Student: Which surface does this antibody Fv cover on its target, an Lrp/AsnC family transcriptional regulator?

The target: MDDIDRQILGILATDGRASFSHIGRVVGLSTNAAASRVRRLEGDGVILGYRAVLADAADVDVPVTSIEAFIDIRLTSAV

The starting design: VH: EVKLEESGGGLVQAGGSMKLSCVASGFTFSDYYMNWVRQSPEKGLEWVAEIFYSDSPDATHYAESVKGRFSISRDDSRSTVYLQMNNLRAEDTGIYYCTRDNYEEGMTMLYWGQGTSVTVSS VL: DIVLTQSPASLAVSPGQRATISCRPSESINLDGENYLNWFQQKPGQPPKLLIYAASNLQSGVPARFTGSGSGTDFSLNIHPMEEDDIAMYFCQQDLRYPLTFGGGTKLEIK

Computed backbone of the complex, before any changes:
Amino acid sequence: MDDIDRQILGILATDGRASFSHIGRVVGLSTNAAASRVRRLEGDGVILGYRAVLADAADVDVPVTSIEAFIDIRLTSAV
Amino acid sequence: EVKLEESGGGLVQAGGSMKLSCVASGFTFSDYYMNWVRQSPEKGLEWVAEIFYSDSPDATHYAESVKGRFSISRDDSRSTVYLQMNNLRAEDTGIYYCTRDNYEEGMTMLYWGQGTSVTVSS
Amino acid sequence: DIVLTQSPASLAVSPGQRATISCRPSESINLDGENYLNWFQQKPGQPPKLLIYAASNLQSGVPARFTGSGSGTDFSLNIHPMEEDDIAMYFCQQDLRYPLTFGGGTKLEIK
């Protein structure tokens, strides 16, 4: 994993909806090259997925899965 | 079938202005970023500008030779990308193509229109 | 800017023989094992047509006689066997960084 990949991960960790055009401008890549890098990070299992961060007060009924158990620990520690 | 059709070219005086259009069909236009590329005998193929499919202020990119003079825009309701060209110079003469990538497969400039000719007289 | 130097500017090849076109970027366009180099063919009166992307991937519908190779700062397009339908201009192009840039082109003719 090189420095460009780390910058991309930093952007996406803060904003999972960041556009490939924005990512490319920040890291010095074309939009197509940025998209290719993100897809490689996803395919290599460095990016496992994307999810909404939900407030407990939202009272959202979400089905329980193995991935949700991992995520729930994360959300609880942030409150 | 993906189809791109440029229009709006012609003869213009140096210092003048011109607006090119590219009408797209055969795909969900709002999902794709678009490019303008020009070609002249003197300079060959030259990338001009790109517009992304979001409202982001980082949505546009320009070649240095056209920055501040050209403006790329899009109207998703008309499936059309535009290139506004101001303060035109002789070196802007060429055939102007619009292109679409296939970013799902990592391909740049997979689809091209037939081009529209721009001639800038001195 | 990444300047792409193509050679030769013009090439004449007998049918059935091998044509080789070189593209040399002014800096490496390899990023973490991936090469951001494309090849286009352009026949008179037509727009460019994508032949090869990512240095060596053959675009759908392009004959297998076209081969792309190389890495970093040294790339080649190879056509074997040469056919009359291959008479065209050929351009390399990099899509790693803005501005996107093209090579100066190579005119390929039948000898």

Tutor: Mostly helices and their connecting loops, from target S19 to R40, with each chain numbered sequentially. All structures and binding changes here are computed, not measured.

Student: What does heavy-chain E50D do? That CDR-H2 glutamate hydrogen-bonds to target T31.

Tutor: Predicted affinity holds level. The shorter aspartate loses the bond, which seems dispensable. We keep the starting design.

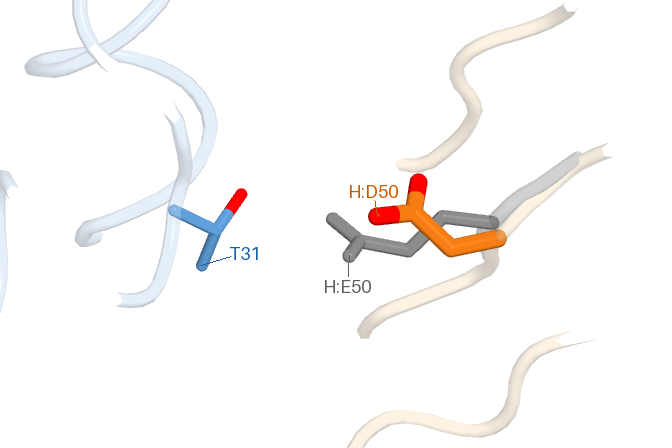
Heavy-chain E50D near target T31, with the old side chain gray, the new orange and the target blue. Throughout, dashed lines are the polar contacts of just the one model drawn; the description keeps to bonds found in a majority of the models.

Student: And light-chain Y36W, in CDR-L1? The tyrosine rests against target A33.

Tutor: It is predicted to improve binding and becomes the current lead. Tryptophan spans target N32, A33 and S36, probably covering the helix more fully.

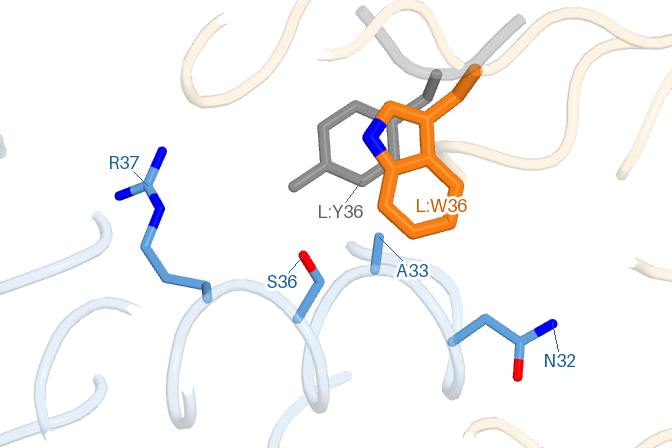
Light-chain Y36W beside target N32, A33, S36 and R37.

Student: What about heavy-chain Y103K + light-chain W36H? The CDR-H3 tyrosine lies against target F20, N32, A35 and R39, the tryptophan against N32, A33 and S36.

Tutor: The modelled interface deteriorates sharply, with no reliable placement. Losing two broad rings may strip away packing, but their effects cannot be separated.

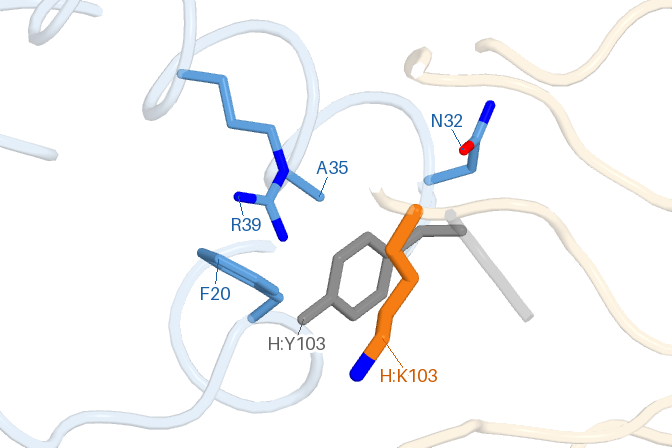
Heavy-chain Y103K among target F20, N32, A35 and R39.

Student: Take heavy-chain P57G + light-chain Y98F. The CDR-H2 proline's backbone bonds to target S19; the CDR-L3 tyrosine contacts L29 and S30 and hydrogen-bonds to T31.

Tutor: The pair is expected to hurt. Glycine only grazes target R25, and phenylalanine retains just S30. Lost hydrogen bonds or a looser loop could be responsible.

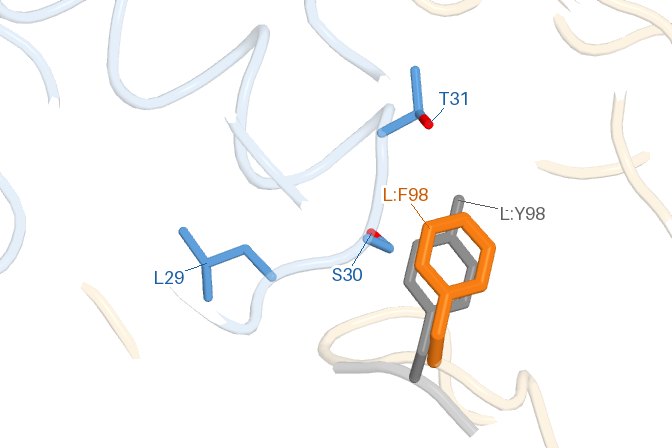
Light-chain Y98F near target L29, S30 and T31.

Student: How does heavy-chain A59T + light-chain L31I fare? The CDR-H2 alanine brushes target S21, and the CDR-L1 leucine sits against L29 and R37.

Tutor: Predicted affinity falls. Threonine still brushes target S21, while isoleucine leaves L29 and scarcely reaches R37, so its branching may fit poorly.

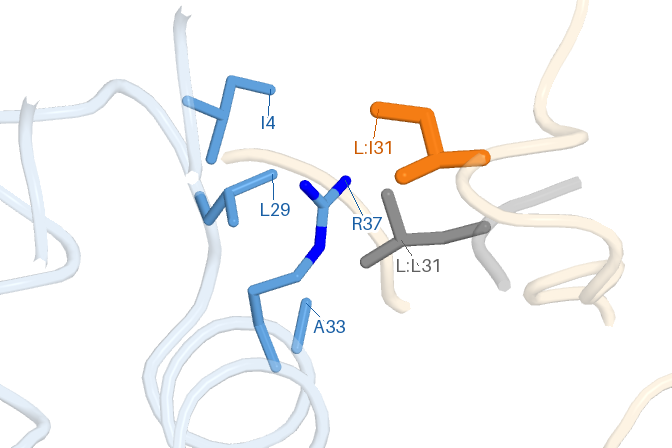
Light-chain L31I near target I4, L29, A33 and R37.

Student: Suppose that leucine and the tyrosine bonded to target T31 change together, as light-chain L31R + Y98F?

Tutor: This is predicted to impair binding. The T31 bonds disappear, and the new arginine sits near target R37, where like charges probably repel.

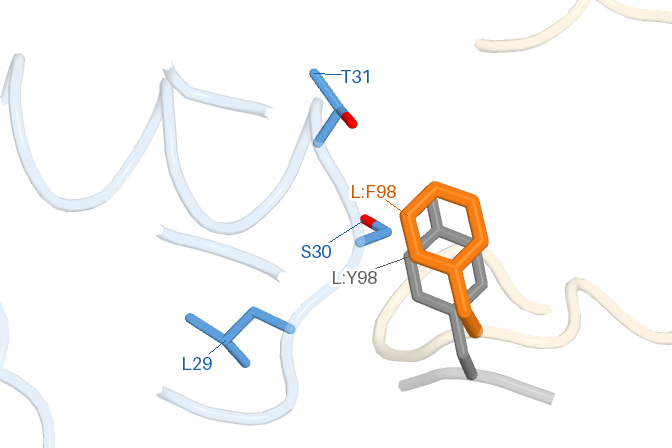
Light-chain Y98F with target L29, S30 and T31.

Student: And light-chain L31D + W36F, replacing the leucine on target L29 and R37 and the tryptophan on N32, A33 and S36?

Tutor: The modelled interface improves, making this the current lead. Aspartate forms a salt bridge with target R37, and phenylalanine keeps A33 and S36. Charge pairing is a plausible reason, though both mutations may contribute.

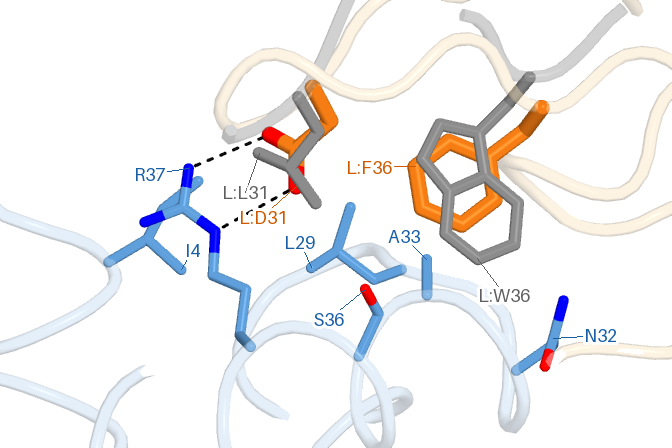
Light-chain W36F + L31D among target I4, L29, N32, A33, S36 and R37.

Student: What happens with heavy-chain F52Q? This CDR-H2 ring leans on target S21.

Tutor: Predicted binding is essentially unchanged. Glutamine hydrogen-bonds to target S19 and S21, perhaps just compensating for the ring. The current lead stays.

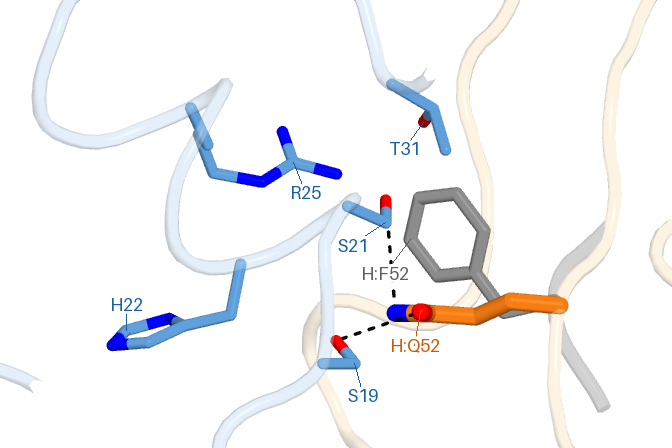
Heavy-chain F52Q near target S19, S21, H22, R25 and T31.

Student: Consider light-chain D32S + F36V. The CDR-L1 aspartate contacts target R37 and pairs with R40; the ring covers A33 and S36.

Tutor: They are expected to reduce affinity greatly. Serine touches R40 without a salt bridge, and valine makes no lasting contact, probably being too short.

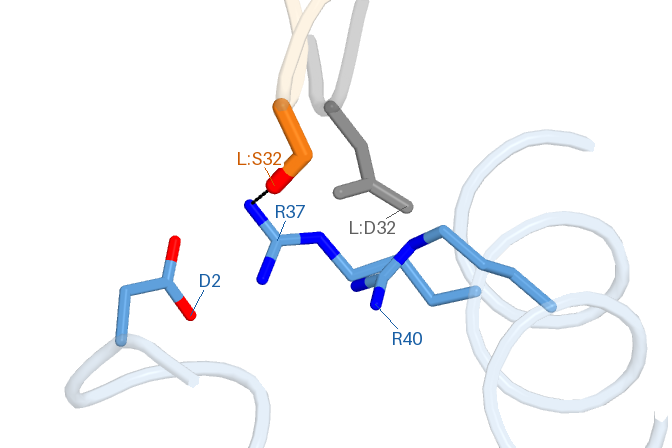
Light-chain D32S near target D2, R37 and R40.

Student: What of heavy-chain Y53L + light-chain L96P? The CDR-H2 tyrosine skims target S19 and L75, and the CDR-L3 leucine's backbone hydrogen-bonds to S30.

Tutor: Predicted affinity falls steeply, and no dependable complex emerges. Proline lacks a backbone NH and restricts the loop, so it may disrupt the S30 pairing.

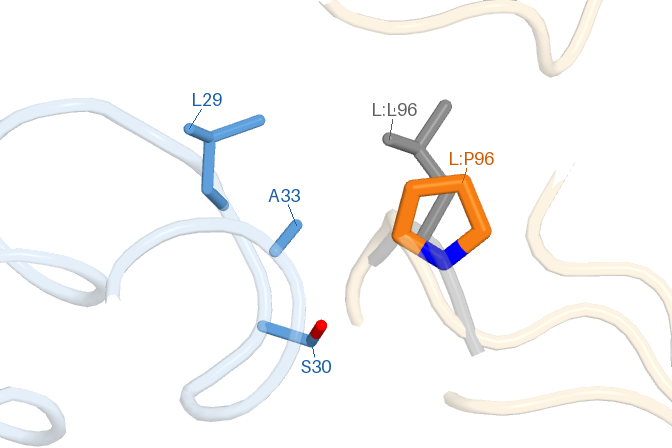
Light-chain L96P beside target L29, S30 and A33.

Student: And heavy-chain S56T + light-chain F36L? The CDR-H2 serine just reaches target S19, while the phenylalanine covers A33 and S36.

Tutor: This variant is expected to hurt badly. Threonine has no stable contact and leucine keeps only A33, suggesting that the helix prefers a flat ring.

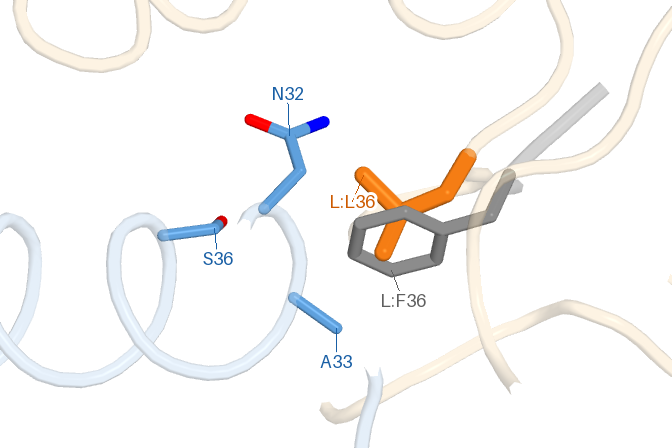
Light-chain F36L facing target N32, A33 and S36.

Student: What does heavy-chain Y53V do, given that tyrosine's faint contact with target S19 and L75?

Tutor: The modelled interface is about as good, and the current lead stands. Valine makes no persistent contact, so the tyrosine seems expendable, pointing to proline in the earlier pair.

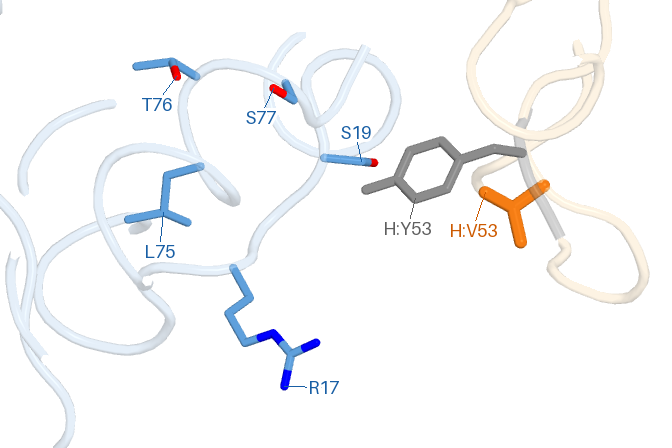
Heavy-chain Y53V near target R17, S19, L75, T76 and S77.

Student: And heavy-chain D58E, in CDR-H2, where aspartate grazes target R25?

Tutor: It is expected to make little difference and is not kept. Glutamate preserves the charge and gains a backbone hydrogen bond with R25, apparently worth little.

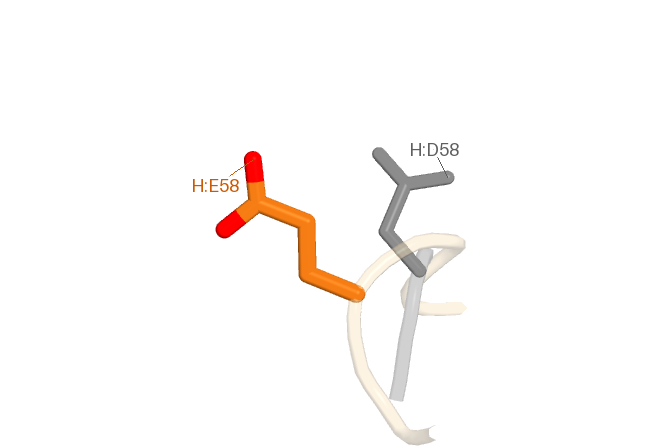
Heavy-chain D58E, with no target residue close enough to be drawn.

Student: How about heavy-chain F52G + light-chain D31L? The ring rests on target S21, and the aspartate pairs with R37.

Tutor: They are predicted to impair binding. Glycine loses contact, and leucine returns to target L29 and R37 without the salt bridge. Either loss could matter.

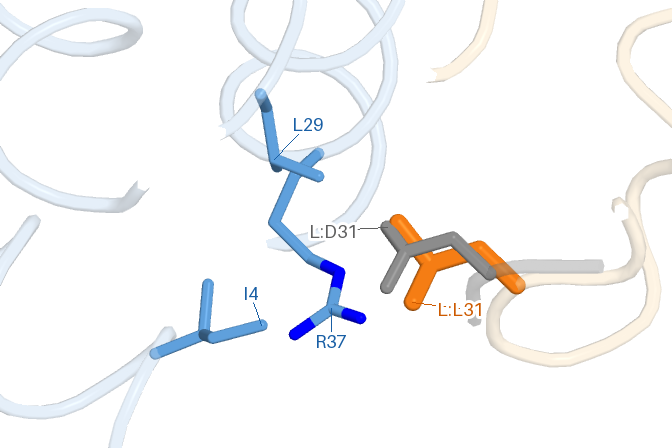
Light-chain D31L near target I4, L29 and R37.

Student: Take heavy-chain D31P + light-chain D32S. The first aspartate, in CDR-H1, touches target A78; the second contacts R37 and pairs with R40.

Tutor: Predicted affinity hardly moves, so neither is kept. Proline loses contact, while serine hydrogen-bonds to target R37. The R40 bridge looks optional, implicating valine in D32S + F36V.

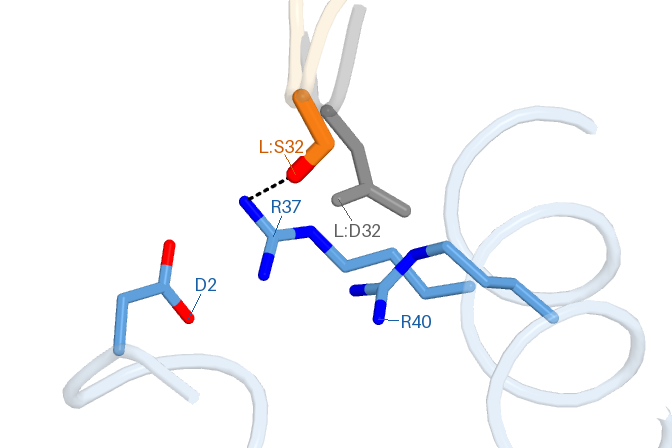
Light-chain D32S with target D2, R37 and R40.

Student: And light-chain F36L + R97L? The ring covers target A33 and S36, and the CDR-L3 arginine brushes G28, L29 and S30.

Tutor: The modelled interface deteriorates severely. Light-chain L97 settles against target L29, but L36 again holds only A33. Two large predicted losses sharing F36L suggest that the ring matters.

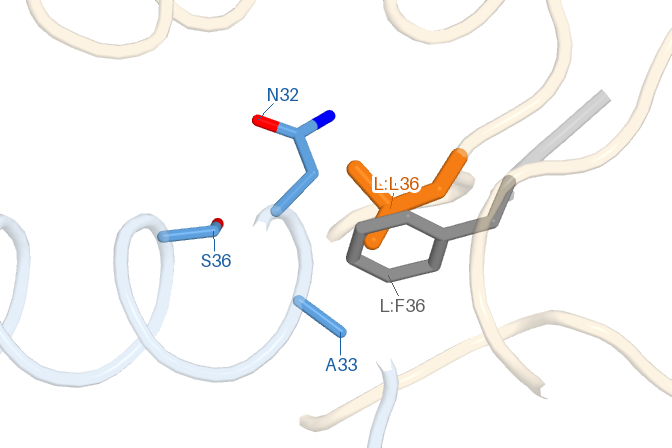
Light-chain F36L beside target N32, A33 and S36.

Student: What about heavy-chain F52D + S56K, where phenylalanine leans on target S21 and serine skims S19?

Tutor: They are expected to enhance affinity, and this becomes the current lead. Aspartate hydrogen-bonds to target S19 while still touching S21, and lysine forms a salt bridge with D15. Both suit this polar patch, and neither can be credited alone.

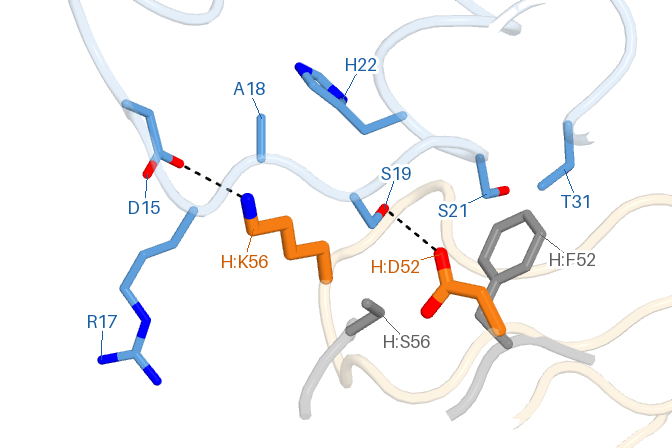
Heavy-chain F52D + S56K near target D15, R17, A18, S19, S21, H22 and T31.

Student: And heavy-chain M107Q + light-chain Y98F? The CDR-H3 methionine grazes target N32; the tyrosine touches S30 and hydrogen-bonds to T31.

Tutor: Predicted binding stays level, and the current lead remains. Glutamine has no lasting contact, and phenylalanine keeps only S30. The hydroxyl seems unnecessary here, so the earlier Y98F losses may owe more to the accompanying mutations.

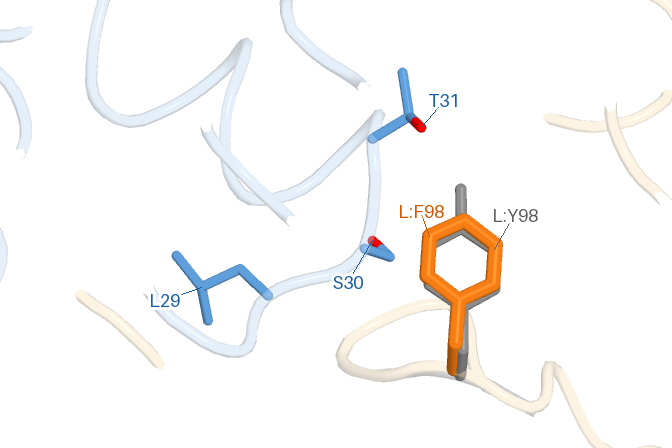
Light-chain Y98F facing target L29, S30 and T31.

Student: Which design comes out best?

Tutor: The one with heavy-chain F52D + S56K and light-chain L31D + Y36F. Its modelled interface is confident and far better than the starting one.

Its sequence: VH: EVKLEESGGGLVQAGGSMKLSCVASGFTFSDYYMNWVRQSPEKGLEWVAEIDYSDKPDATHYAESVKGRFSISRDDSRSTVYLQMNNLRAEDTGIYYCTRDNYEEGMTMLYWGQGTSVTVSS VL: DIVLTQSPASLAVSPGQRATISCRPSESINDDGENFLNWFQQKPGQPPKLLIYAASNLQSGVPARFTGSGSGTDFSLNIHPMEEDDIAMYFCQQDLRYPLTFGGGTKLEIK

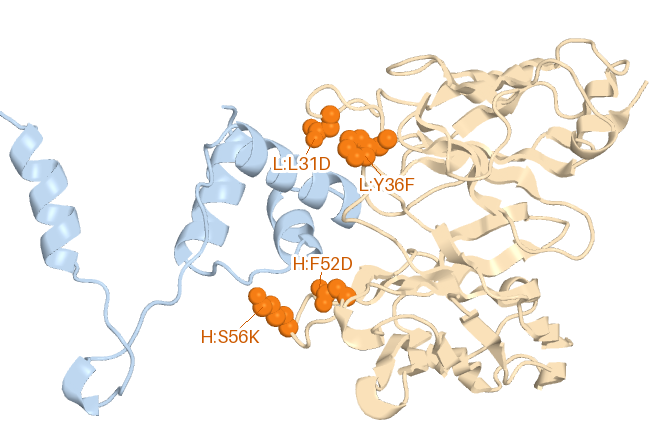
The final complex, with the target pale blue, the binder pale orange and the side chains that differ from the start as orange spheres.

Student: So what does this target want?

Tutor: The predictions favor an aromatic ring at light-chain 36 against target A33 and S36, and an acid at light-chain 31 facing R37. They also favor heavy-chain D52 and K56 together, meeting target S19 and D15. Light-chain L96's backbone bonds to target S30 and heavy-chain Y103's packing around N32 look worth preserving, though both change only in pairs. Heavy-chain 50, 53 and 58 tolerate the substitutions tried.

The predictions argue against valine or leucine at light-chain 36, positive charge at light-chain 31 and proline at light-chain 96. Extra hydrogen bonds alone do not assure a predicted gain.